The target is the bacterial nucleoid-associated protein CO128_01720.

Target sequence: MKGGMQGMMQQVQKMQQEMQEVQEQLGRMEVSAEAGGGMIKATANGNKEIVSIEIDSQVIVADDKEILEDLVVAAVNKALQSAAKLAEEEMKKVTKGMIPPGLNIPGL

Starting minibinder sequence: MSEEFLEYLLEVIERISRENGVDEEVTEEYREELREVAESDDDDDEVFEKMPAIFKMFLFYIILQ

Folding the sequences together gives this model.
Amino acid sequence: MKGGMQGMMQQVQKMQQEMQEVQEQLGRMEVSAEAGGGMIKATANGNKEIVSIEIDSQVIVADDKEILEDLVVAAVNKALQSAAKLAEEEMKKVTKGMIPPGLNIPGL
Amino acid sequence: MSEEFLEYLLEVIERISRENGVDEEVTEEYREELREVAESDDDDDEVFEKMPAIFKMFLFYIILQ
């Protein structure tokens, strides 16, 4: 089909391009969280990936391995939670005003 | 025209869902909503506003899942 159908297909392709660009932007946005009074710092990006973990050498003690592991888990989980919230807030900006009245959209 | 656009969107959603590991139940919910809009009493202008909006929200779901 040509004309109107082609224009609508191009609109859909443009939307896919725009969302891909948003994913790339999210990947460049970072948030960090700490545990153990700042001894462990985890950084996640907007695509909910951990990009770095910083561990203070004071907590690197062989006999206290379990404590280190627990603090890393805590910092990572906090960073991922913050990244999910960052992504949600950014997507709200992108989708603002795009929903016509009377629509039933799954996953609202 | 809206039937042809519907089939196009249904195919694109299916492909993107496979590529992104989307739960089949969620994929079918979005596809069914598109069918409901295409089969509604809404005029053409409303349908062609709503169908792209549903697709954009599907893409939004992909980003946030």

All structures and outcomes described here are computed predictions, not experimental measurements.

## Step 1: positions 5, 29 and 54

Per the model, binding after F to A at position 5, E to P at position 29 and I to Y at position 54 falls far below that of the starting design, which remains the current lead. The original residues touch target M5, M8 and V12 (position 5), P106 (29) and L103 (54). The mutant cannot be placed reliably, so the cause is uncertain, though removing a hydrophobic ring and putting proline in a helix are both plausible.

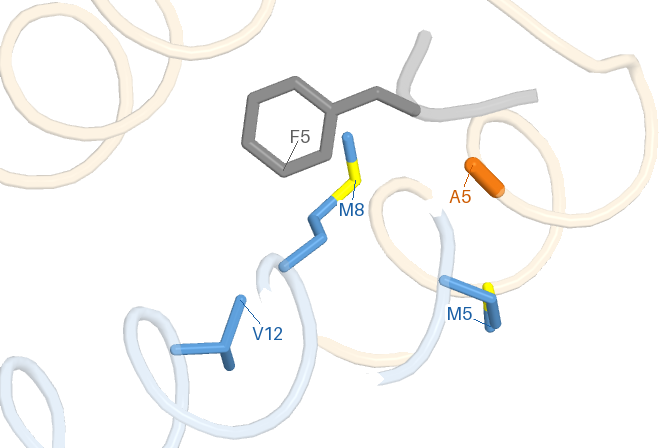
F to A at position 5 beside target M5, M8 and V12, with the old side chain gray, the new one orange and target residues blue. Here and below, any dashes link polar atoms that lie close in one sampled model; the text counts only contacts that most of the models share.

## Step 2: positions 33, 50 and 56

When E to L at position 33, K to Q at position 50 and K to F at position 56 are introduced, predicted binding weakens. Binder L33 cannot keep the glutamate's hydrogen bond to the target N104 backbone, and binder Q50 lets go of target P100 and L103. Binder F56 adds target I99 to M15 and M98, but the combination is dropped.

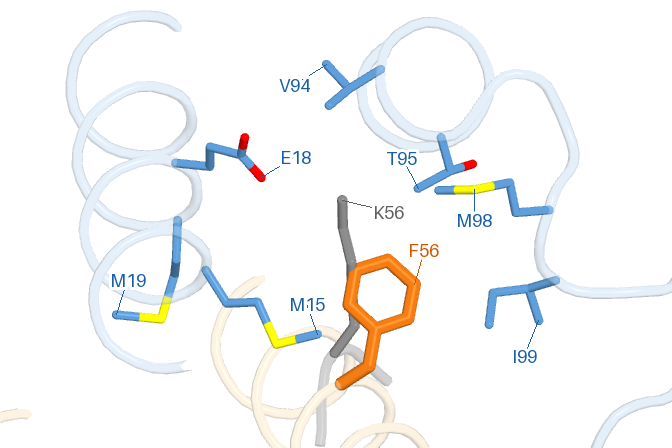
K to F at position 56, near target M15, M98 and I99.

## Step 3: position 29

Against the target, E to D at position 29 makes for an essentially unchanged binder in the model. The shorter acid, in the binder's second helix, still rests against target P106, suggesting that this contact does not need glutamate's length. The current lead stays.

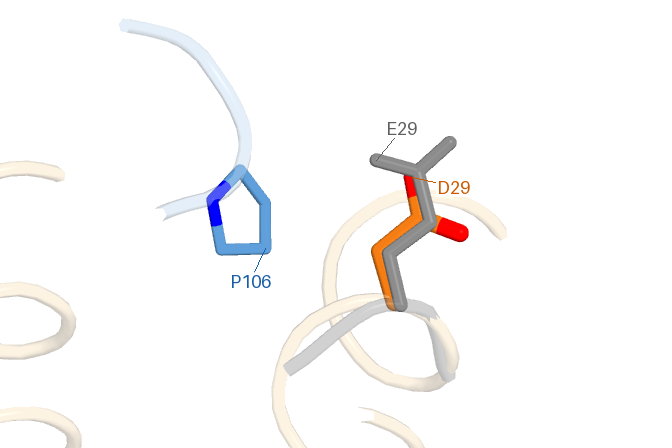
E to D at position 29, beside target P106.

## Step 4: position 5

With F to Y at position 5 in place, the binder is predicted to match the current lead, which is retained. The ring, in the first helix, keeps target M8 but loses M5 and V12. The added hydroxyl appears tolerated without offering an advantage.

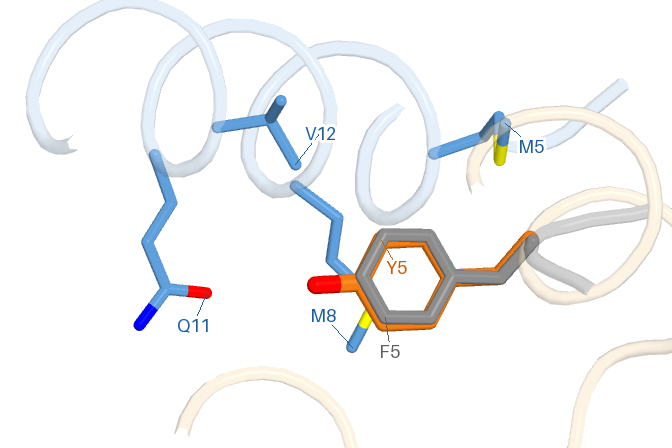
F to Y at position 5, with target M5, M8 and V12.

## Step 5: position 50

Modelled binding after K to V at position 50 moves neither up nor down, and lysine stays. Valine makes no lasting contact where lysine meets target P100 and L103. These loop contacts seem dispensable, so their loss alone probably does not explain step 2.

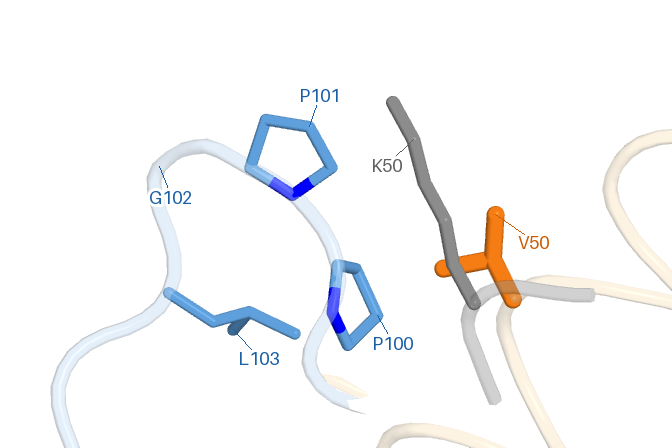
K to V at position 50, near target P100 and L103.

## Step 6: positions 29, 52 and 60

When E to A at position 29, P to F at position 52 and F to I at position 60 are introduced, predicted binding improves, and this design becomes the current lead. Binder A29 keeps target P106, and binder I60 keeps target M91 and T95. Binder F52 reaches target M8 as well as Q11. Replacing proline with an aromatic residue may both regularize the third helix and cover more hydrophobic surface, but the credit cannot be divided among the mutations.

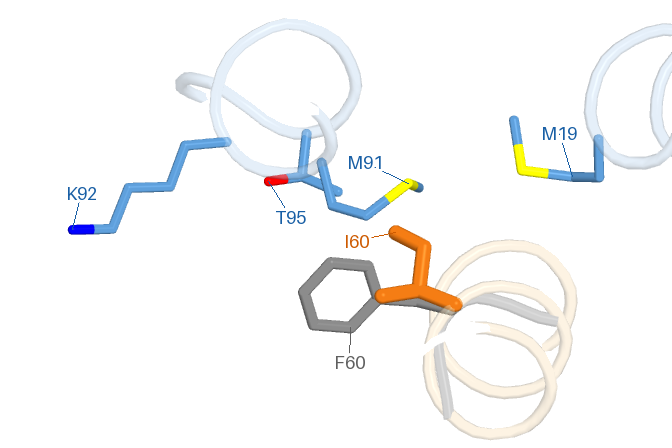
F to I at position 60, with target M19, M91 and T95.

## Step 7: positions 8, 53 and 64

Together, Y to M at position 8, A to S at position 53 and L to M at position 64 make for a worse predicted binder and are not kept. Position 8 holds on to target M5 and M9 but loses V12. Binder S53 still touches target P100, and binder M64 preserves leucine's contacts. The lost V12 contact is a possible cause, though not an isolated one.

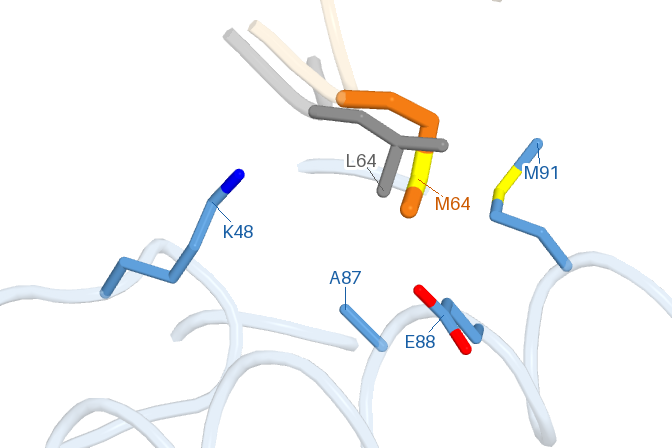
L to M at position 64, with target K48, A87, E88 and M91.

## Step 8: position 8

With Y to F at position 8 in place, the binder performs about as well as the current lead in the model, and tyrosine stays. Phenylalanine covers the same target residues, M5, M9 and V12, so the hydroxyl seems unnecessary on this nonpolar patch.

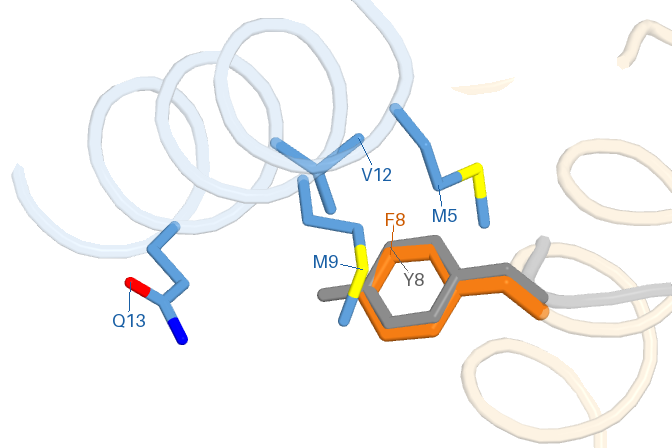
Y to F at position 8, against target M5, M9 and V12.

## Step 9: positions 8, 52 and 59

Per the model, binding after Y to R at position 8, F to W at position 52 and L to A at position 59 drops sharply, and the set is discarded. The original residues all lie along the target helix running through M5, M8, V12, M15 and M19. No dependable bound arrangement emerges for the mutant. A charge beside nonpolar residues, a bulkier ring and a truncated leucine could each contribute.

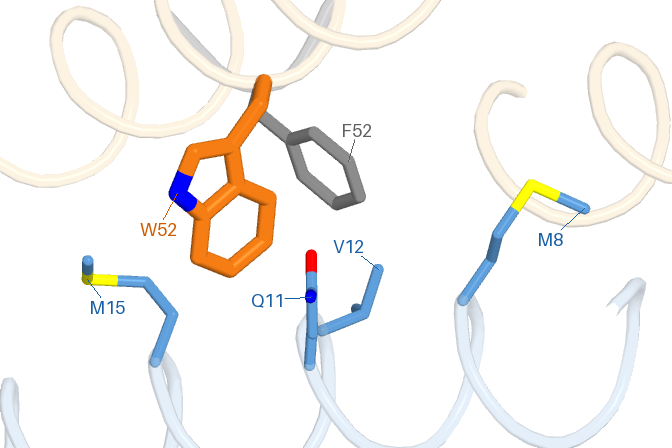
F to W at position 52, near target M8, Q11, V12 and M15.

## Step 10: position 48

When F to Y at position 48 is introduced, predicted binding is essentially unchanged, and phenylalanine stays. Either ring, early in the third helix, lies against target M8, and the hydroxyl finds no target partner.

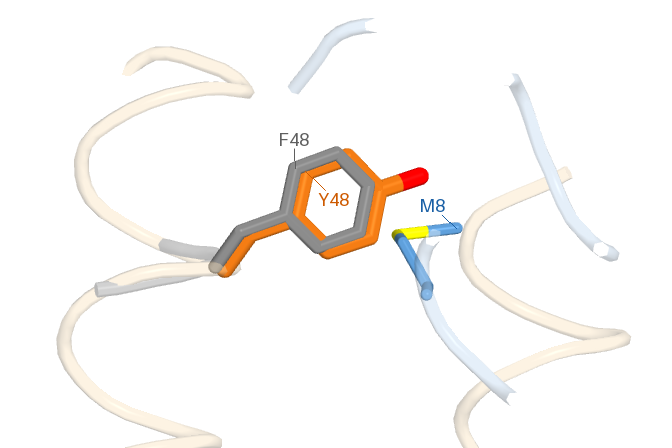
F to Y at position 48, beside target M8.

## Step 11: positions 37 and 56

Against the target, V to I at position 37 with K to V at position 56 makes for a better predicted binder, which becomes the current lead. Position 37 only grazes target L103 before and after, and position 56 keeps target M15. Elsewhere, binder D45 gains a hydrogen bond to the target M1 backbone, while binder Y30 and E33 lose theirs to the target P106 and N104 backbones. A small uncharged residue may suit the methionine-rich surface better than lysine, but neither mutation is tested alone.

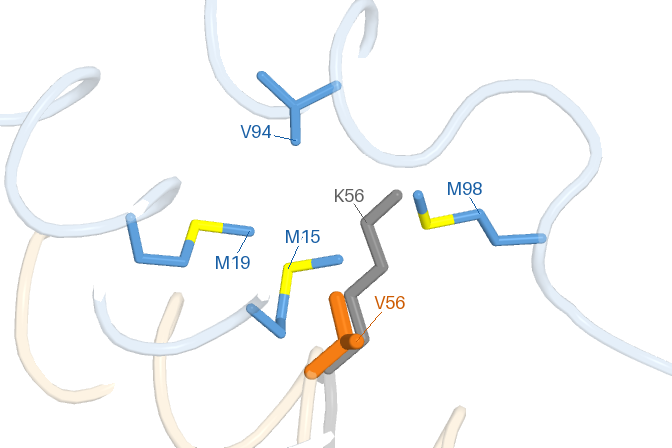
K to V at position 56, with target M15, M19 and M98.

## Step 12: positions 29, 63 and 64

With A to K at position 29, I to M at position 63 and L to M at position 64 in place, the binder is predicted to underperform the current lead, which stands. Binder K29 only brushes target P106, and binder M63 adds target V22. Binder M64 keeps target A87 and its backbone hydrogen bond to target K48, but loses E88 and M91. Methionine at position 64 also appears in step 7, again alongside other mutations, so its role is unresolved.

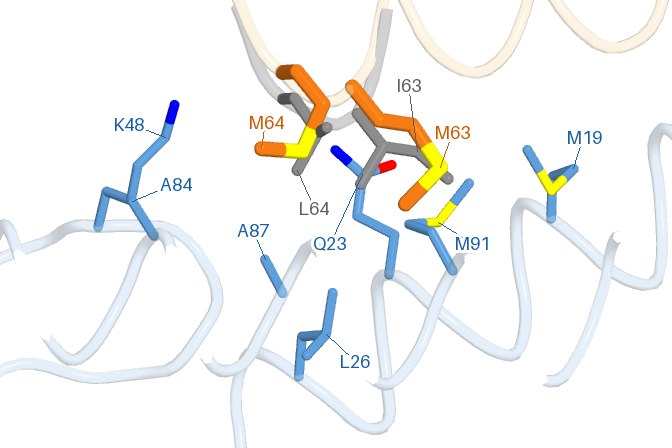
I to M at position 63 and L to M at position 64, with target M19, Q23, K48, A87 and M91.

## Step 13: position 60

Modelled binding after I to A at position 60 moves upward, giving a new current lead. Alanine keeps target M91 but gives up M19 and T95, and binder M57 now meets target T95. The contacts alone do not explain the gain. A small side chain may let the third helix settle better against the target, and alanine also favors helices. Both ideas fit the F to I change in step 6.

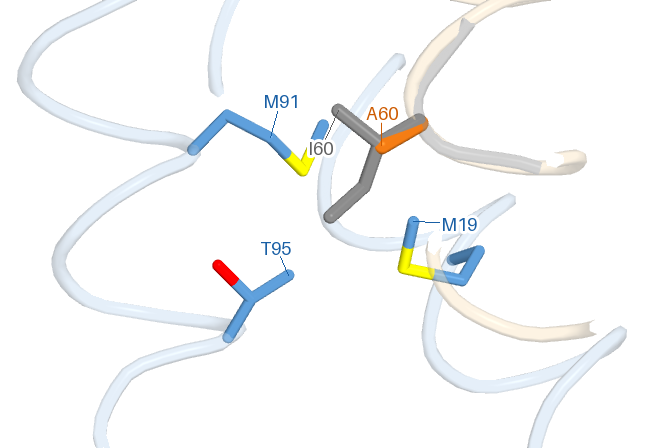
I to A at position 60, with target M19, M91 and T95.

## Step 14: positions 59 and 63

When L to F at position 59 and I to L at position 63 are introduced, predicted binding weakens, and both are dropped. Binder F59 trades target M15 for Q20, while binder L63 keeps isoleucine's contacts and adds a backbone hydrogen bond to target Q23. Shifting a hydrophobic side chain from methionine toward glutamine may be costly, although the two effects are not separated.

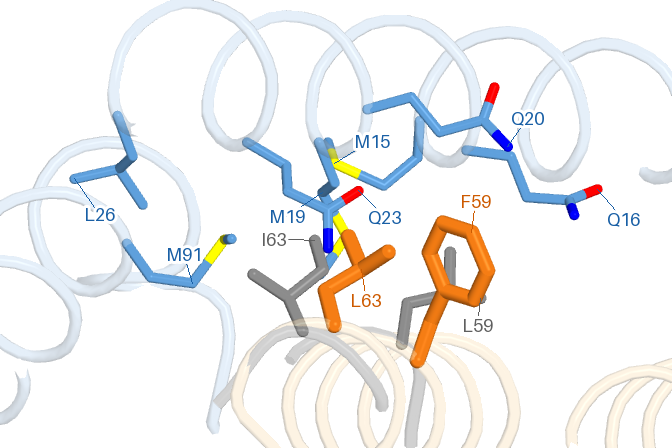
L to F at position 59 and I to L at position 63, with target M15, M19, Q20 and Q23.

## Step 15: position 8

Against the target, Y to I at position 8 makes for a worse binder in the model and is not kept. Isoleucine touches target M5 and M9 but misses V12, as methionine does in step 7, and binder L9 also loses that valine. Since phenylalanine is tolerated, an aromatic ring spanning this patch seems to matter more than hydrophobicity alone.

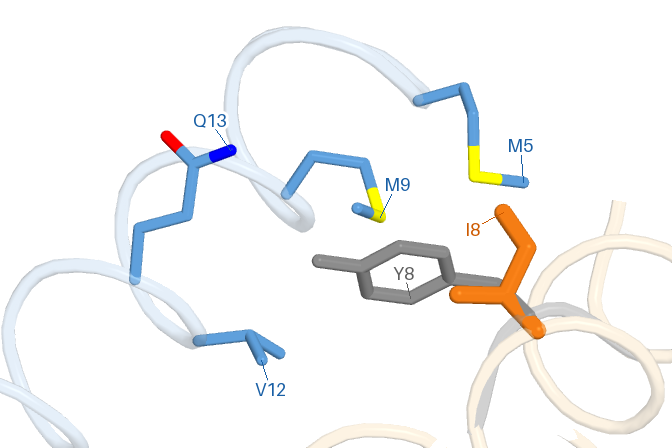
Y to I at position 8, with target M5, M9 and V12.

## Step 16: position 48

With F to M at position 48 in place, the binder is predicted to match the current lead, so phenylalanine stays. Methionine keeps target M8 and loses Q11, suggesting that this position does not require a ring.

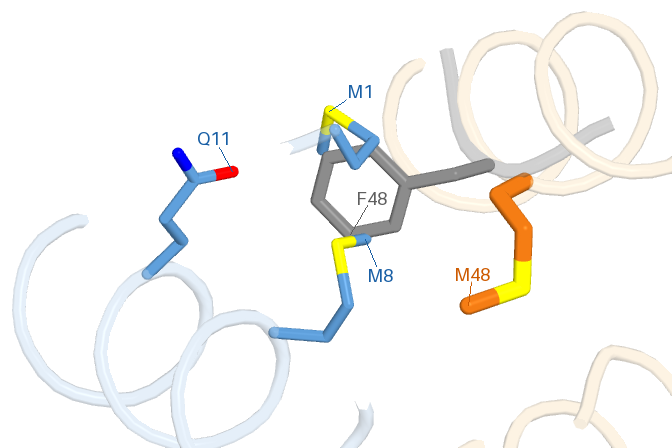
F to M at position 48, with target M1, M8 and Q11.

## Final design

The best design comes from step 13 and is predicted to bind far better than the start, with a confidently modelled interface. It carries E to A at position 29, V to I at position 37, P to F at position 52, K to V at position 56 and F to A at position 60.

Final sequence: MSEEFLEYLLEVIERISRENGVDEEVTEAYREELREIAESDDDDDEVFEKMFAIFVMFLAYIILQ

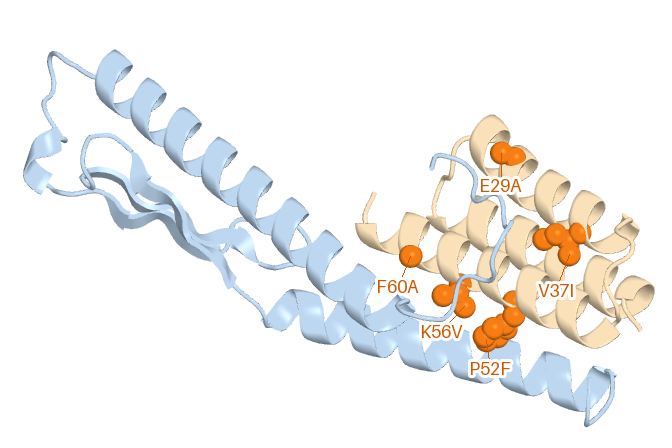
The final complex, with the target pale blue, the binder pale orange and side chains that differ from the start as orange spheres.

The predictions favor hydrophobic side chains fitted to the target's methionine-rich helices. From the binder's first helix, position 8 does best with Y or F spanning target M5, M9 and V12, and position 5 accepts either ring. In the third helix, position 48 takes F, Y or M against target M8. Binder F52, F55, V56 and L59 cover the stretch from target Q11 to M19, M57 meets target T95, I99 and I105, and I63 and L64 converge on target M91. Position 60 favors alanine, the only gain traced to a single mutation, while F52 and V56 are supported only in combination. Binder positions 29 and 50, facing the target's C-terminal loop, tolerate some substitution.

The predictions argue against losing the ring at position 8 or adding bulk at position 60. Less certainly, because they appear only in groups, they disfavor alanine at position 5, proline at position 29, large rings at position 56 and replacements for binder L59, I63 or L64.